# Editing a minibinder against thymidine kinase

The target was thymidine kinase from Betaproteobacteria.

Target sequence: MAKLFWRYGAMAAGKTLALLGVAHNYERLGRAVLIYTAQLDDRYGEGVVGTRLGLQRPARTFTPQTRFEAADIPEGTACVLFDEAQFLTTPQVRELHRIAVLHGVPVICYGLRTDFQGNGFEGAAALGLLADQIEELKTVCGCGRKASFNVRMDAEGRRVREGEQVSIGGDAQYHAACPYSFYTEQCKP

Starting binder: GPSDKELFRELLVLVIAQMKKDGDKDHEALFKQLLKNFDKFFADNAGSKESDLKLIQKFSQQNYGAAVEFMVAGQDYAVDQGSVQFLNFLN

This is the structural model for those sequences.
């Protein structure tokens, strides 16, 4: 019986790189994968999952209106991978769980747990409740402590504490922060 | 401070040394070949006006599988603040 996996981490935790690594491992063994990403994330072009190193793959896109059915999965697909899975809706997460359990194809979701204010994303909350296996991808803060939160900075380098959960343009300055720095503006000594 | 080229190369050397220490001969050999390809690529492009980051991107695309495996391994072995900051930037 295949599982629904939730793998969350802060910005720069290497989530997309981990996704590309899983895809590489399957394909090296002659096994096919199917990759999805959120349509609203077009930093590397629509339907592309990538890193700043230039490692990238084509992917299908999803929106809140996308339906996930077993019939949409090509025969011979060994694994389905989601990037930006925090943007899934609760019904979509249930659809993916049914695919894993009933169709027998593992579904691995990568994404953020909370936004820059510490608020949840709908998909992250649903994955936190429904996934059969949950793993945190850890980012190390510049201070050496675990960085599990994201902070948003304005053009003047000041901390932005309120605003839209999703920043249009993709040019917002974010960095991972330890919990202490998330509530303050400096890492604990 | 060190250039992006220098940081990438230093991480690659570090990861190779760690693979040797761990007895992971397959990754040691793969990453040694990647390093040889890296040095040749940058020698062949010594006259380029493109940034180090752009050249690294082209190199990584030409060596996709090895580059993915190297970067995944590098996440486990970045131990100083500069290496961590560089990896976080690339991710």
């Amino acid at each position: 019986m295949a599982k629904l996996f939730w793998r969350y981490g802060a910005m720069a935790a290497g989530k997309t790189l981990a996704l590309l690594g899983v895809a590489h491992n399957y394909e090296r063994l002659g096994r096919a994968v199917l990759i999805y990403t959120a349509q609203l994330d077009d930093r590397y072009g629509e339907g592309v999952v990538g890193t700043r190193l230039g490692l990238q793959r084509p992917a299908r896109t999803f929106t809140p209106q996308t339906r996930f059915e077993a019939a949409d999965i090509p025969e011979g697909t060994a694994c389905v991978l989601f990037d930006e899975a925090q943007f899934l809706t609760t019904p979509q997460v249930r659809e993916l769980h049914r695919i894993a359990v009933l169709h027998g194809v593992p579904v691995i979701c990568y994404g953020l747990r909370t936004d820059f204010q510490g608020n949840g994303f709908e998909g992250a909350a649903a994955l936190g409740l429904l996934a059969d296996q949950i793993e945190e991808l850890k980012t190390v803060c510049g201070c050496g402590r675990k960085a599990s939160f994201n902070v948003r900075m304005d053009a003047e380098g000041r901390r932005v504490r309120e605003g839209e959960q999703v920043s249009i343009g993709g040019d917002a300055q974010y960095h991972a922060a330890c919990p202490y720095s998330f509530y303050t503006e400096q890492c604990k000594p | 401070g060190p250039s992006d080229k220098e940081l990438f190369r230093e991480l690659l050397v570090l990861v190779i040394a760690q693979m040797k220490k761990d007895g992971d001969k397959d990754h040691e050999a793969l990453f040694k070949q990647l390093l040889k390809n890296f040095d040749k690529f940058f020698a062949d492009n010594a006259g380029s006006k493109e940034s180090d980051l752009k050249l690294i991107q082209k190199f990584s695309q030409q060596n996709y599988g090895a580059a993915v495996e190297f970067m995944v391994a590098g996440q486990d072995y970045a131990v100083d603040q500069g290496s961590v900051q560089f990896l976080n930037f690339l991710n």

All structures and binding outcomes were computed predictions, not measurements.

## Design 1: M71Q/N88R

M71Q/N88R was predicted to bind far worse than the starting binder, which remained the template. Binder M71, in helix 4, had rested against target L17 and L53. Binder N88, in helix 5, had touched target A12 and hydrogen-bonded to the V140 backbone. The variant could not be placed reliably. A polar amide probably suited the leucines less than methionine did, though the arginine may also have contributed.

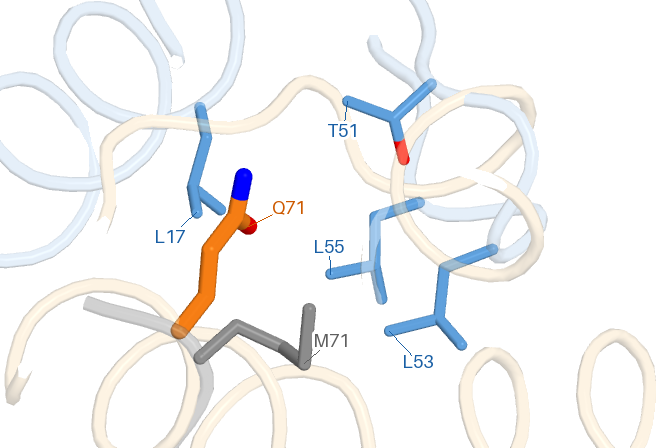
M71Q overlaid on the earlier pose, with the old side chain gray, the new one orange, and target L17, T51, L53 and L55 blue. Throughout, dashed lines are the polar contacts of just the one model drawn; the discussion ignores those that don't recur across predictions.

## Design 2: V68L/M71K

With V68L/M71K, predicted affinity decreased sharply, and no dependable binding arrangement emerged. These helix 4 positions had covered target leucines, V68 meeting L55 and M71 meeting L17 and L53. Burying a charged lysine there was plausibly costly, and the larger leucine at 68 may have added crowding.

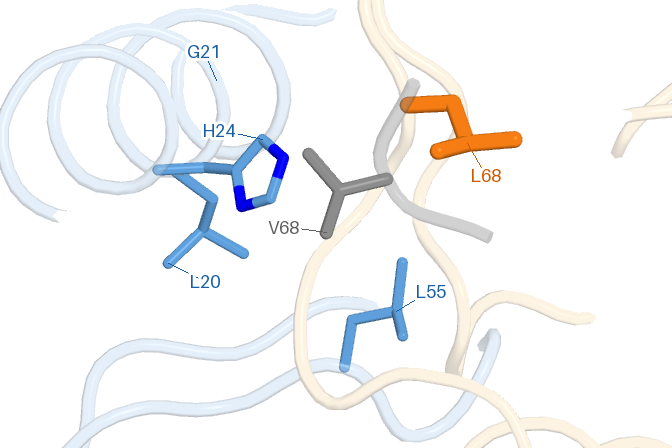
V68L overlaid on the earlier pose, beside target L20, G21, H24 and L55.

## Design 3: E10N/L14N

E10N/L14N came out ahead in the prediction and became the template. Neither helix 1 position touched the target consistently, before or after. Asparagines replaced an acidic and a hydrophobic side chain, but the contacts did not explain the gain.

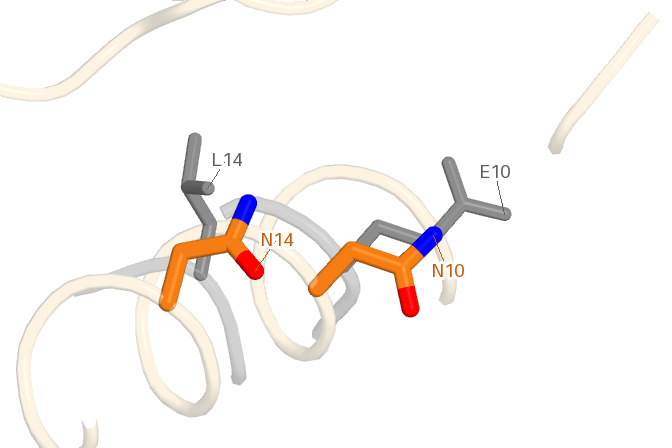
E10N/L14N, with no target residue near enough to draw.

## Design 4: Q61Y/Y64Q

Q61Y/Y64Q was much less likely to bind, by the model, and its placement was uncertain. Binder Q61, in helix 3, had hydrogen-bonded to the target G54 backbone, while binder Y64, in helix 4, had lain against target L55 and R57. Swapping amide and ring may have disrupted both the bond and the packing.

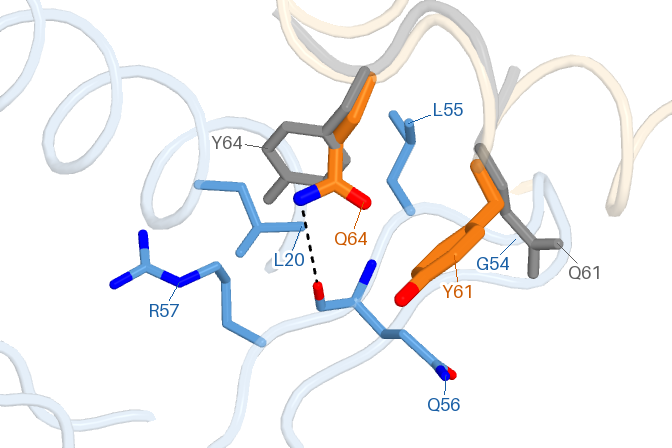
Q61Y/Y64Q near target L20, G54, L55, Q56 and R57.

## Design 5: F31Y/E69Q

F31Y/E69Q was expected to be a weaker binder. In helix 4, binder Q69 preserved the glutamate's hydrogen bond and packing with target H24 but lost its salt bridge to R28. Binder V68 gained contact with target L20. The missing charge seemed the likelier cause, since position 31, in helix 2, had no persistent target contact with either ring.

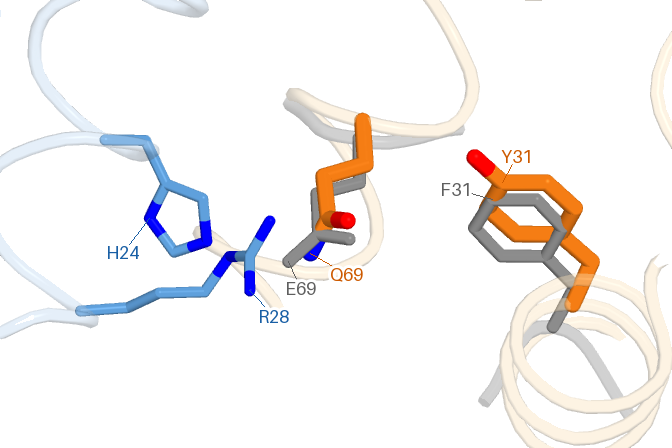
F31Y/E69Q, shown with target H24 and R28.

## Design 6: F8P/G65Q

F8P/G65Q fell far behind in the prediction, yielding no trustworthy complex. Binder F8 had reached from helix 1 to target L53, and G65, in helix 4, had only grazed target H24. Proline removed the aromatic ring and may have distorted the helix, though its effect could not be separated from the added bulk at 65.

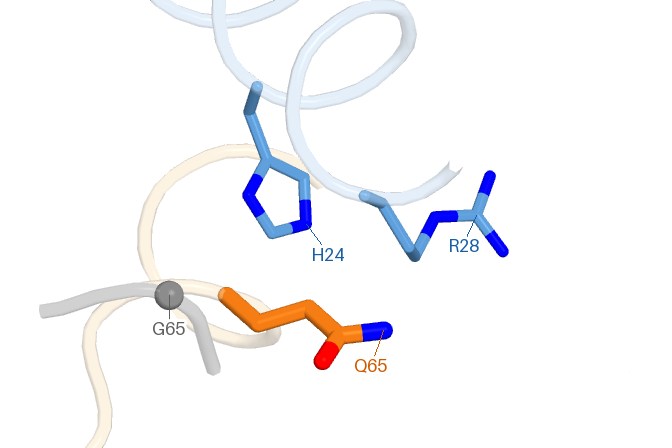
G65Q beside target H24 and R28.

## Design 7: N14L/M71Q

Predicted affinity decreased greatly with N14L/M71Q, and the binder's position became unclear. N14L restored the starting residue at a site lacking stable target contact. M71Q again removed the methionine that had met target L17 and L53, suggesting a need for nonpolar surface there, although the reversion may also have mattered.

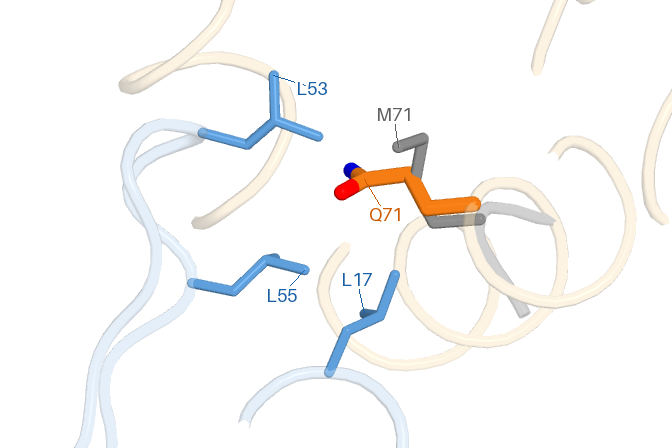
M71Q with target L17, L53 and L55.

## Design 8: Y64Q/E69D

Y64Q/E69D was predicted to bind much worse. Binder Q64 still touched target L55 but no longer R57. Binder D69 kept the salt bridge to target R28 but lost the bond and packing with H24, perhaps because aspartate was too short. Binder F8 also left target L53, and binder Q75 left target L17.

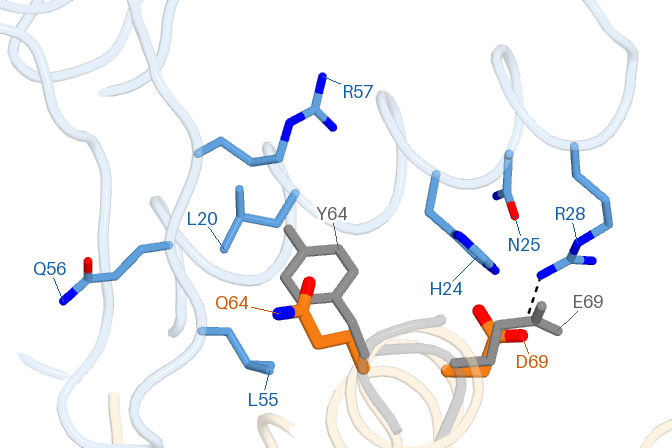
Y64Q/E69D with target residues including H24, R28, L55 and R57.

## Design 9: A67W/N91S

By the model, A67W/N91S was far less likely to bind. Binder W67, in helix 4, met target L55 as alanine had. At the binder's C-terminus, S91 still touched target A12 but lost asparagine's hydrogen bond to that backbone and its contact with G14.

Elsewhere, binder Q75 traded target L17 for a bond to the A12 backbone, binder V79 and L87 gained target K138 and V140, and binder S60 and N88 lost their packing with target L53 and A12. The bulky tryptophan may have shifted the interface.

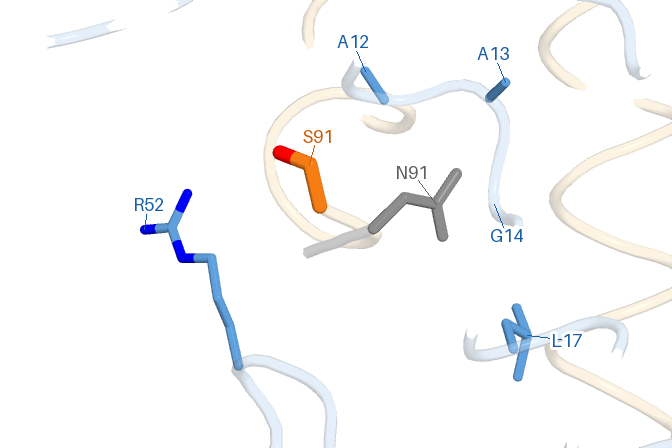
N91S near target A12, A13, G14, L17 and R52.

## Design 10: Q57R/G65D

Q57R/G65D came out behind in the prediction. In helix 3, binder R57 retained the bond to the target R52 backbone and contact with L53, but lost G54. Binder D65 and V68 now both pressed against target H24. This added packing apparently did not offset a poorer fit at 57 or the cost of new charges.

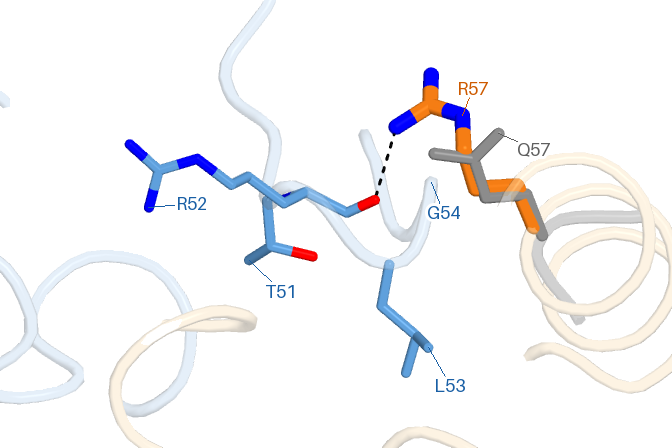
Q57R alongside target T51, R52, L53 and G54.

## Design 11: A67S/N91T

For A67S/N91T, predicted affinity decreased. Binder S67 stayed against target L55, while binder T91 touched target L17 in place of A12 and G14. As with serine at 91, the hydrogen bond to the target A12 backbone disappeared. That suggested a role for asparagine's amide, though the new hydroxyl at 67 may also have been unfavorable beside a leucine.

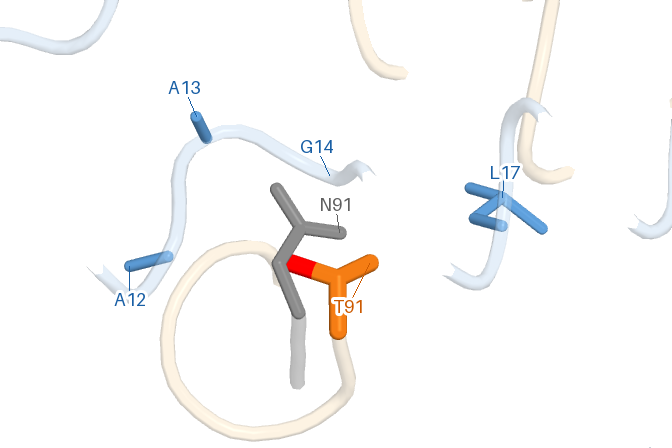
N91T with target A12, A13, G14 and L17.

## Design 12: S60N/L90M

S60N/L90M was expected to be a much stronger binder and became the template, retaining E10N/L14N. In helix 3, binder S60 had leaned on target L53 and L55, whereas N60 hydrogen-bonded to the L53 backbone. In helix 5, binder M90 gave up leucine's backbone bond with target R52 and only brushed L17, R52 and L53.

Binder V68 and M71 gained target H24 and L55, and binder Q75 exchanged target L17 for a bond to the A12 backbone. Binder A67 and N88 lost their packing with target L55 and A12. The N60 bond was a plausible source of the gain, but neither edit was tested alone.

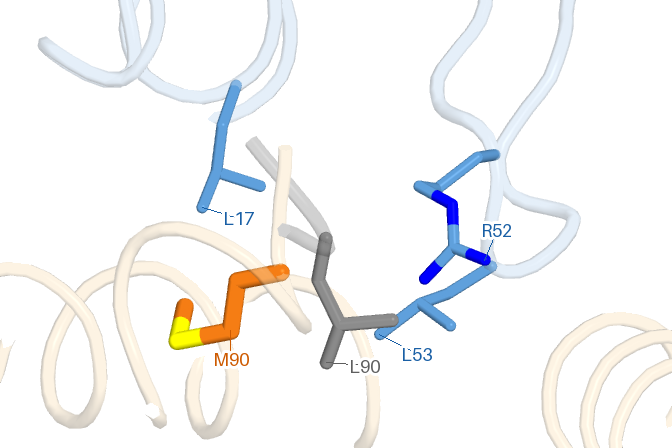
L90M beside target L17, R52 and L53.

## Design 13: N60Y/N88I

N60Y/N88I was predicted to bind worse than the new template. Binder Y60 lay against target L53 and L55 without the backbone bond, suggesting that bulk could not replace it. Position 88 stayed marginal, skimming target P189 instead of A12 and R52. Target L53 lost binder F8 and gained the binder's own L53.

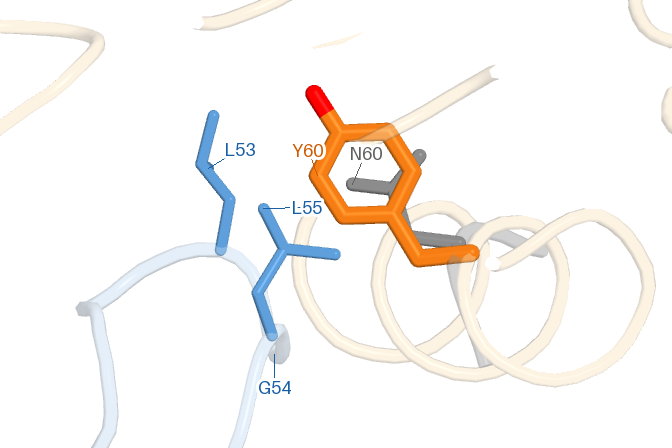
N60Y next to target L53, G54 and L55.

## Design 14: N60S/M71Q

N60S/M71Q brought a large decrease in predicted affinity. Binder S60 touched target L55 but lost the bond to L53, while binder Q71 kept target L17 and L53 but lost L55. Binder Y64 regained target R57, yet binder Q61 lost its bond to target G54, and binder Q75 and V79 left target G14 and K138. Poorer backbone bonding and a polar group among leucines probably both contributed.

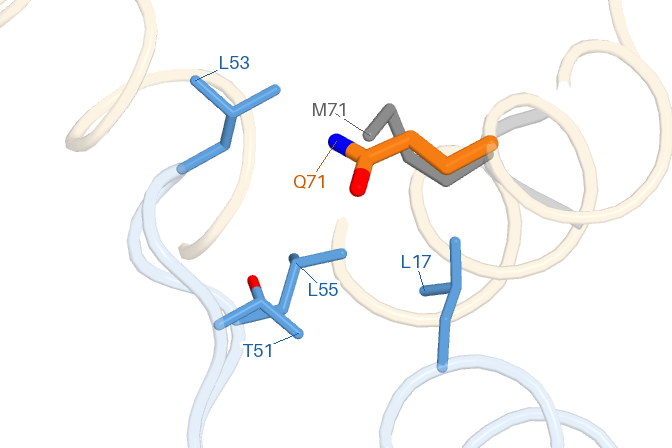
M71Q among target L17, T51, L53 and L55.

## Design 15: Y64Q/V68T

Y64Q/V68T came out far behind in the prediction. Binder Q64 still met target L55, but binder T68 only skirted target L20, G21, H24 and L55, where valine had sat against H24 and L55. Binder F8 and V84 lost target L53 and V140. Threonine resembles valine in shape, so polarity was a plausible cause, along with the missing ring at 64.

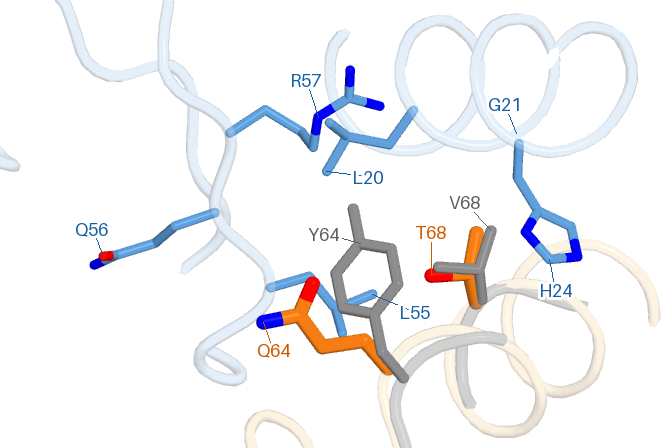
Y64Q/V68T with target residues including L20, G21, H24 and L55.

## The best design and what the target wants

Design 12, carrying E10N/L14N/S60N/L90M, was best overall. It had a confidently modelled interface and was predicted to bind far better than the start.

Final sequence: GPSDKELFRNLLVNVIAQMKKDGDKDHEALFKQLLKNFDKFFADNAGSKESDLKLIQKFNQQNYGAAVEFMVAGQDYAVDQGSVQFLNFMN

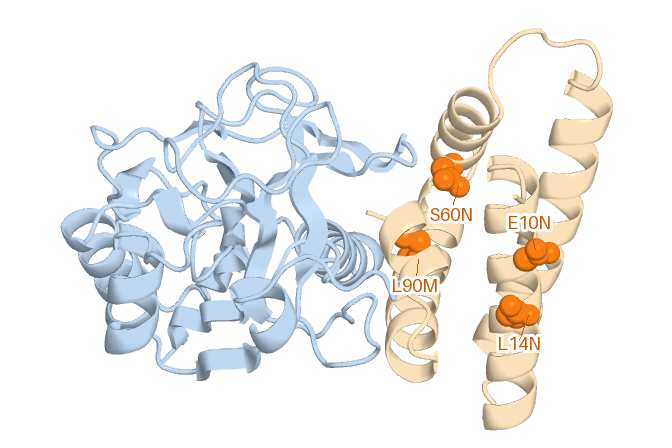
The final complex, with the target pale blue, the binder pale orange and the E10N/L14N/S60N/L90M side chains as orange spheres.

Because edits came in pairs, preferences at single positions remained inferences. The predictions favored nonpolar or aromatic cover over target L17, L53 and L55, supplied by binder F8, Y64, V68, M71 and V72. They also favored amides that bonded to the target backbone: binder Q57, N60 and Q61 to R52, L53 and G54, and binder Q75 and N91 to A12. Glutamate at binder 69 offered both the reach for target H24 and the charge for R28.

The predictions disfavored designs with polar replacements at binder 68 or 71, glutamine at 64, proline at 8, or a shortened or neutral residue at 69. They also disfavored designs that replaced A67 and N91 together or gave up the amides at 57, 60 or 61.